Side-chain substitutions in a nanobody against an alphaproteobacterial translation initiation inhibitor

The site on this translation initiation inhibitor from Alphaproteobacteria is mostly loop, with aromatic, aliphatic and proline side chains lying near polar groups. A binder must cover the nonpolar surface while replacing the hydrogen bonds that buried polar atoms would otherwise make with water. All structures and binding outcomes here are computed predictions, not measurements.

Target sequence: MTRTVITPPEFAGWLNQAKVPLSLVVKHGNTVYVSGIPPVIPNSNELRTDSIAGQVTQVLDNIALCLEAAGSDLSKVLKCTIFAVNAAHFAAINEVYRTYFPTDPPARTFCTVASWPAPFDVEIECIAAC

Starting nanobody: EVQLVESGGGLVQAGGSLRLFCAASGFTISDYNMAWLRQAPGKRREWVALIYTSGNIQYADSVKDRFTISRDNAKNTVSLQMNSLKPEDTAIYFCARAVLNWADLWGQGTQVTVSS

In silico complex, binder last:
Amino acid sequence: MTRTVITPPEFAGWLNQAKVPLSLVVKHGNTVYVSGIPPVIPNSNELRTDSIAGQVTQVLDNIALCLEAAGSDLSKVLKCTIFAVNAAHFAAINEVYRTYFPTDPPARTFCTVASWPAPFDVEIECIAAC
Amino acid sequence: EVQLVESGGGLVQAGGSLRLFCAASGFTISDYNMAWLRQAPGKRREWVALIYTSGNIQYADSVKDRFTISRDNAKNTVSLQMNSLKPEDTAIYFCARAVLNWADLWGQGTQVTVSS
Repeated sequence: MTRTVITPPEFAGWLNQAKVPLSLVVKHGNTVYVSGIPPVIPNSNELRTDSIAGQVTQVLDNIALCLEAAGSDLSKVLKCTIFAVNAAHFAAINEVYRTYFPTDPPARTFCTVASWPAPFDVEIECIAAC
Repeated sequence: EVQLVESGGGLVQAGGSLRLFCAASGFTISDYNMAWLRQAPGKRREWVALIYTSGNIQYADSVKDRFTISRDNAKNTVSLQMNSLKPEDTAIYFCARAVLNWADLWGQGTQVTVSS
């Protein structure tokens, strides 16, 4: 099978300045892979940094846009990996996260990282069916 | 060759001020988000200040109202004015070109030491 690289239009400008070797969305067969995505504001290169709840909301909305571009949606997510700068965010992340996955949530890893070179505290990647 | 070179570090007493400079060569800084980060002894590198291509600016809470990032497009430089310095600000300060959620270019860093 041939894999397809998808660039969702809302993030094309943000990705355009990148010389980083990554694709935001890759589709192969009936599976969609979404790169870890920060709380970037769609159609911009700026980040939402107001609160952990606001950041998680933006990240999951961004994932929904990426999945839509690939012919998928949040109900088809199989696995999420959550990266956060501090384990203390676990409860606040869950409060928002559960509103996006209210029943039969996907498989999940929660992991802490030291830092990013930008003012965000959470990033999420996912794998979904389509 | 593409590079970033930091300068302006040194020893300063608590309450004092320093101005750091970052000279970019091989690319135009106004085309990229630019950041200052720091690494204290025994700690991981942490974000300090970010200036977007739009000119919008964000700071880490720990430096907000004390530090000011600015960009001089004519000189192709980024600077960090650091006021009301505390011993906790002691670190190696790095200038970085931010792309997506990563820095793809770093300077070698400049040491700032704040004595009590």

Numbering is sequential along each chain, not by an antibody scheme. Each round alters the parent, the best design so far.

Round 1 introduces A98L and N101F in CDR3. The starting design has no reliably modelled placement, so neither original residue has assignable contacts. After both substitutions, the binder is predicted to bind much more tightly, and this design becomes the parent. F101 nestles among target W14, P38, V40, N45, E46, L47 and A118, while L98 grazes P117 and A118. The ring plausibly fills a largely nonpolar pocket, although this round cannot separate the two contributions.

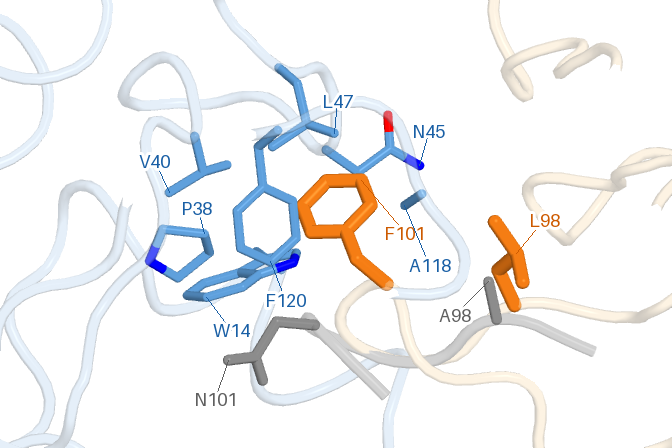
N101F and A98L near target W14, P38, V40 and L47, with old side chains gray, new ones orange and target residues blue. Here and below, any dashes link polar atoms that lie close in one sampled model; the description keeps to bonds found in a majority of the models.

Round 2 makes Q58M in CDR2, where the glutamine hydrogen-bonds to target T49. Should the binder carry it, its predicted affinity falls sharply. Methionine lies against T49 without the bond. Binder W47 gains a bond to the target A118 backbone, but binder L37, T53 and V99 lose contacts, suggesting a wider shift in fit.

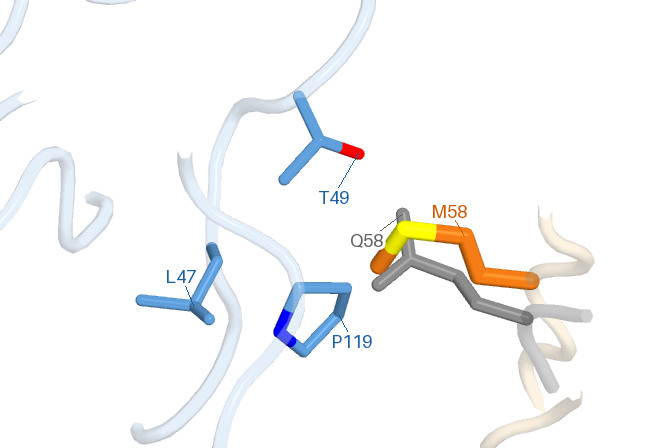
Q58M with target L47, T49 and P119.

Round 3 makes S54Y in CDR2, replacing a serine that hydrogen-bonds to target E46. If the binder takes it on, its modelled engagement is greatly impaired. Tyrosine only skims N45 and E46. New backbone bonds form elsewhere, but binder N33 and T53 lose theirs to target N45, probably because the bulky ring displaces this polar cluster.

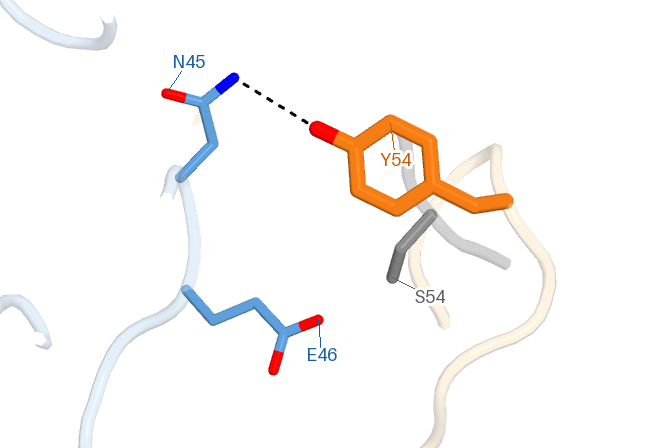
S54Y with target N45 and E46.

Round 4 makes F101L, replacing the ring seated among target W14, P38, V40 and L47. After this substitution, the binder is expected to bind far more loosely. The model no longer places it with confidence. Leucine is also hydrophobic, so the pocket appears to need the size or flat face of phenylalanine.

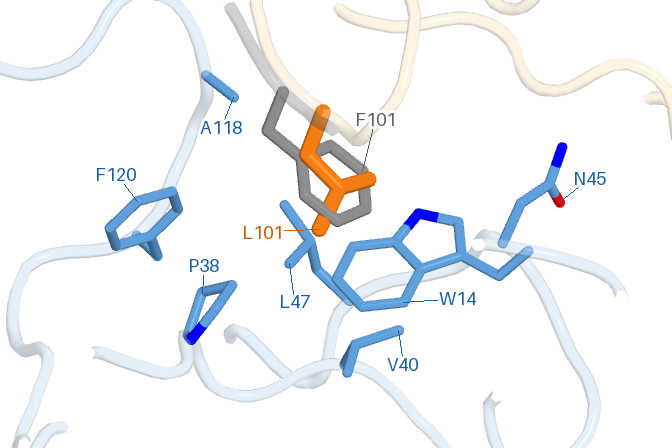
F101L with target W14, P38, V40 and L47.

Round 5 tries Q58V, again replacing the hydrogen-bond partner of target T49. Should the binder carry valine here, its computed affinity falls. V58 contacts target P119 instead, and binder L50 reaches A118. The added nonpolar contact apparently does not repay the lost bond.

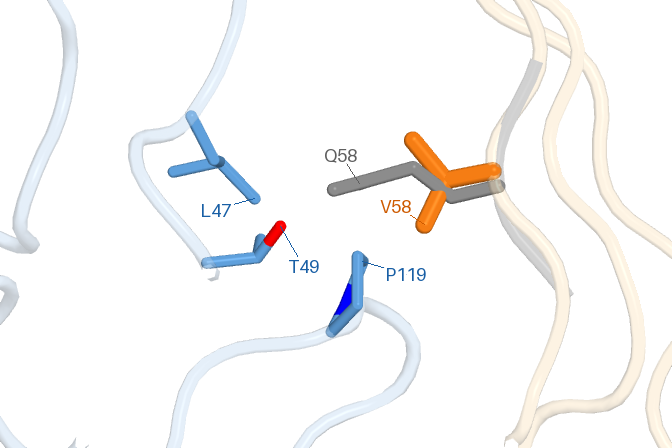
Q58V with target L47, T49 and P119.

Round 6 tries S54M at the serine bonded to target E46. If the binder takes on methionine, its predicted engagement is severely impaired. No dependable binding orientation remains. A long nonpolar chain is probably a poor neighbour for a carboxylate that had a hydroxyl partner.

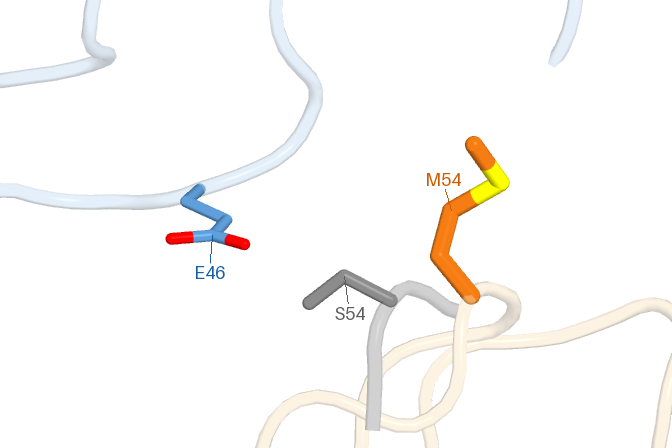
S54M with target E46.

Round 7 makes Y52R in CDR2. The tyrosine rests against target N45 and E46 and hydrogen-bonds to the L47 backbone. After the change, the binder is predicted to bind much more loosely. Its placement becomes uncertain. Arginine could in principle pair with E46, but seemingly cannot replace a rigid ring that both covers the loop and positions a hydroxyl.

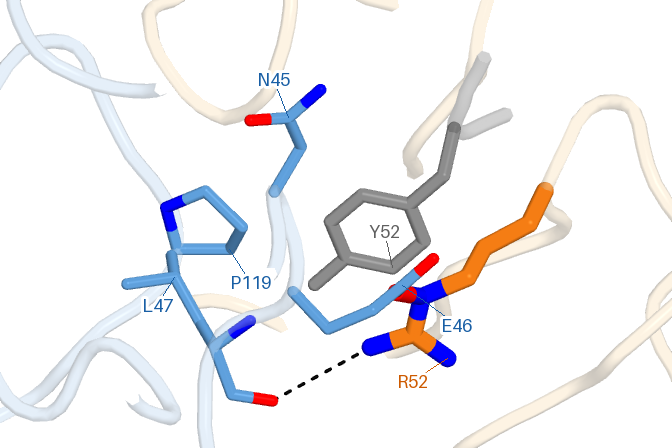
Y52R with target N45, E46, L47 and P119.

Round 8 combines T53N in CDR2 with L100F in CDR3. The threonine hydrogen-bonds to target N45, and the leucine contacts W14, L15, A18, V20 and L22. Should the binder carry both, its expected affinity drops steeply. N53 keeps the bond, but F100 retains only W14, and binder W102 leaves target W116. A ring may fit this patch poorly, though neither substitution is tested alone.

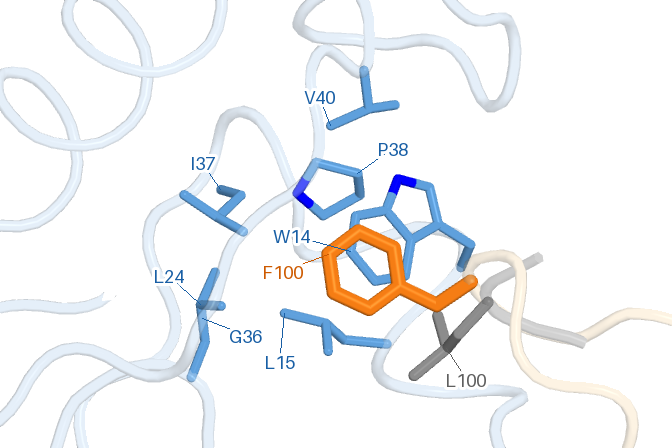
L100F with target W14, L15, P38 and V40.

Round 9 makes S54T, adding a methyl group to the residue bonded to target E46. If the binder takes it on, its modelled engagement is impaired. Threonine keeps the bond, so the contacts do not explain the decline. Since all three replacements are larger than serine, space here may be limited.

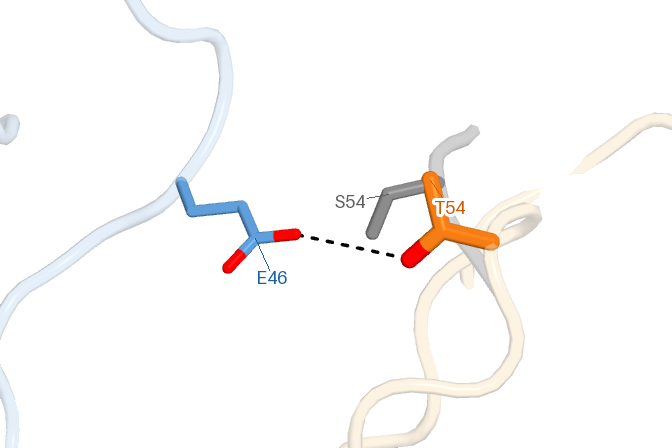
S54T with target E46.

Round 10 makes N33K in CDR1, where the asparagine hydrogen-bonds to both the backbone and side chain of target N45. After this substitution, the binder is expected to bind far more weakly. The complex is no longer modelled reliably. A short amide both donates and accepts hydrogen bonds, an arrangement that the long, donor-only lysine presumably cannot copy.

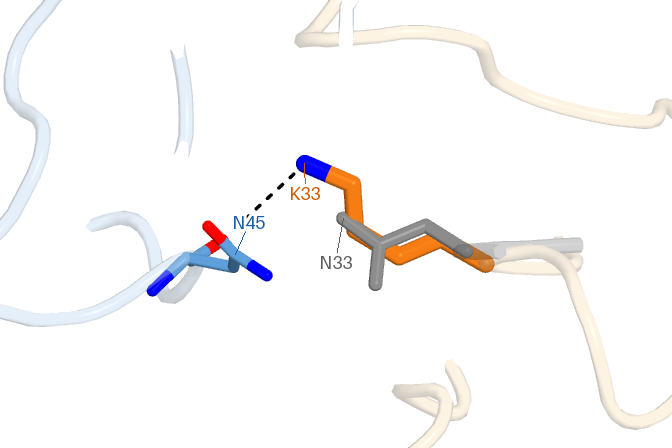
N33K with target N45.

Round 11 makes W102E in CDR3, replacing an indole that lies against target W116 and P117. Should the binder carry glutamate, its predicted affinity rises, and this design becomes the parent. E102 only brushes P117, so direct contacts do not account for the gain. Removing a bulky ring may let the loop settle, or the position may suit a solvated side chain.

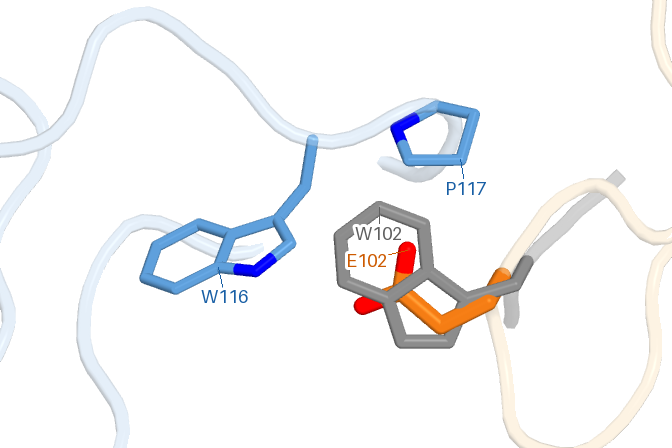
W102E with target W116 and P117.

Round 12 pairs D31N in CDR1 with E102F. The backbone of D31 hydrogen-bonds to target Q17, and E102 lightly touches P117. If the binder takes on both, its computed engagement is greatly impaired. N31 keeps the backbone bond, and F102 makes only glancing contact with L22 and P117. The result fits a preference against aromatics at binder position 102, but two negative charges vanish together and either could matter.

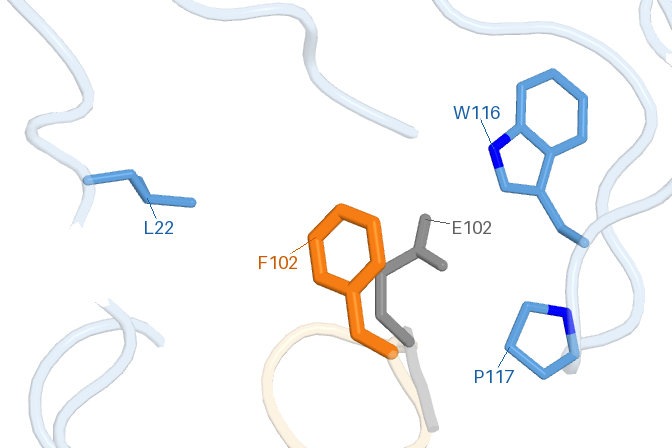
E102F with target L22, W116 and P117.

Round 13 makes Q58K at the glutamine bonded to target T49. After this substitution, the binder is predicted to bind about as before, and the parent is retained. Lysine both hydrogen-bonds to T49 and lies against it. Set beside methionine and valine, this suggests that a polar tip able to reach the threonine is what counts.

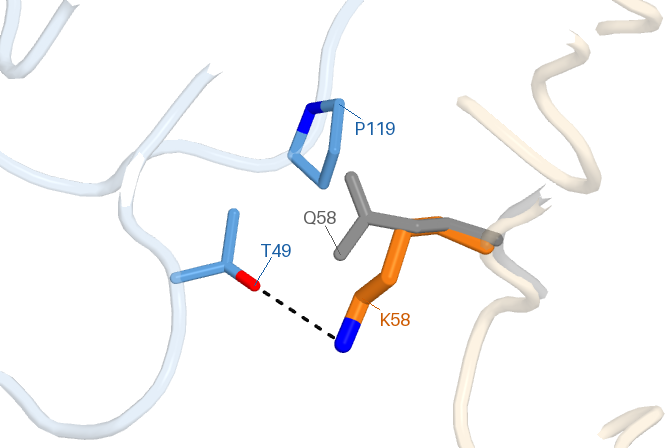
Q58K with target T49 and P119.

Round 14 combines L98I and V99T in CDR3, where the leucine contacts target P117 and the valine V20. Should the binder carry both, its expected affinity holds steady, and the parent stays. I98 keeps P117, while T99 meets A18 and K19 and bonds to the K19 backbone. Binder Y32, Q58 and E102 gain contacts, but R44 loses its bond to the target A114 backbone. These gains and losses may roughly cancel.

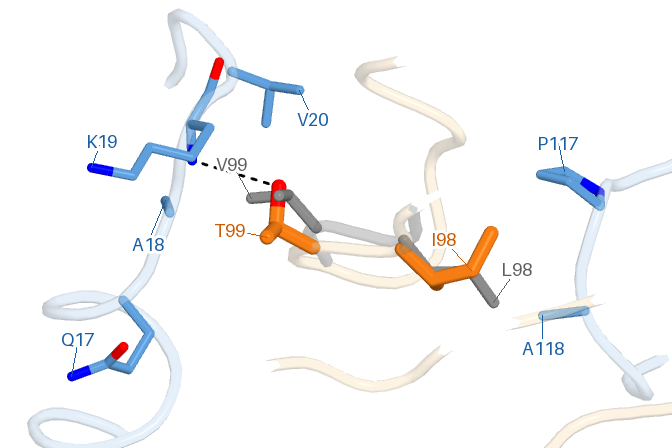
V99T and L98I with target A18, K19, V20 and P117.

Round 15 makes N33Q, lengthening the amide that bonds to the backbone and side chain of target N45. If the binder takes it on, its predicted engagement is impaired. Only the backbone bond survives, and binder F101 loses contact with N45. The extra methylene probably puts the amide out of register.

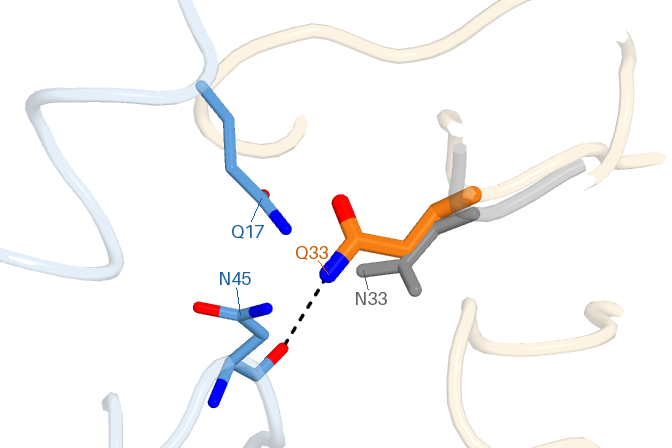
N33Q with target Q17 and N45.

Round 16 makes A103I in CDR3, where the alanine sits against target P117. After this substitution, the binder is modelled to bind much more loosely. Isoleucine still touches P117, but binder R44 loses its bond to the A114 backbone and F101 loses P38. The larger side chain may wedge the surfaces apart.

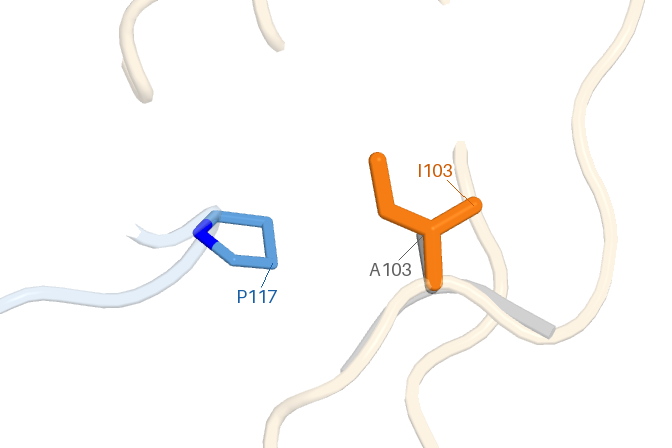
A103I with target P117.

The best design overall is the parent from round 11, carrying A98L, N101F and W102E. It has a confidently modelled interface and is predicted to bind far better than the start.

Final nanobody: EVQLVESGGGLVQAGGSLRLFCAASGFTISDYNMAWLRQAPGKRREWVALIYTSGNIQYADSVKDRFTISRDNAKNTVSLQMNSLKPEDTAIYFCARLVLFEADLWGQGTQVTVSS

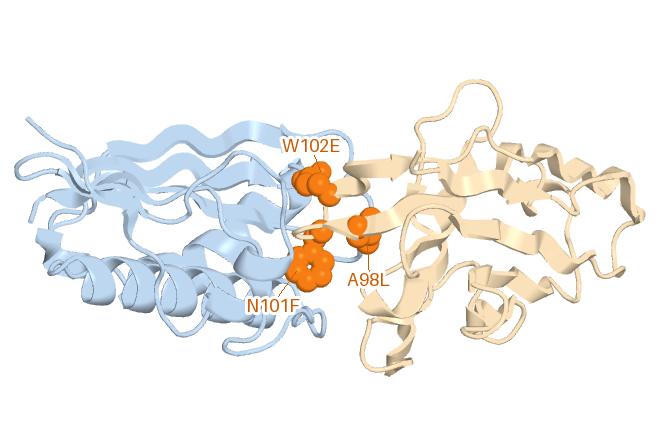
The final complex, with the target pale blue, the binder pale orange and side chains that differ from the start as orange spheres.

The predictions favor a nonpolar CDR3 anchor beside a closely fitted polar network. Binder position 101 wants phenylalanine in the pocket formed by target W14, P38, V40 and L47, with L100 covering the neighbouring patch. The target's P117 to P119 stretch is covered by binder L37, W47, L50, L98 and a small A103. Around target N45 to T49, the models prefer asparagine at binder position 33, tyrosine at 52, serine at 54 and a long hydrogen-bonding side chain, glutamine or lysine, at 58. Glutamate is favored over tryptophan at 102, and isoleucine at 98 with threonine at 99 is tolerated as a pair. The predictions argue against shrinking the ring at 101, enlarging positions 33, 54 or 103, placing arginine at 52, and trading the hydrogen bonds at 54 or 58 for nonpolar contact.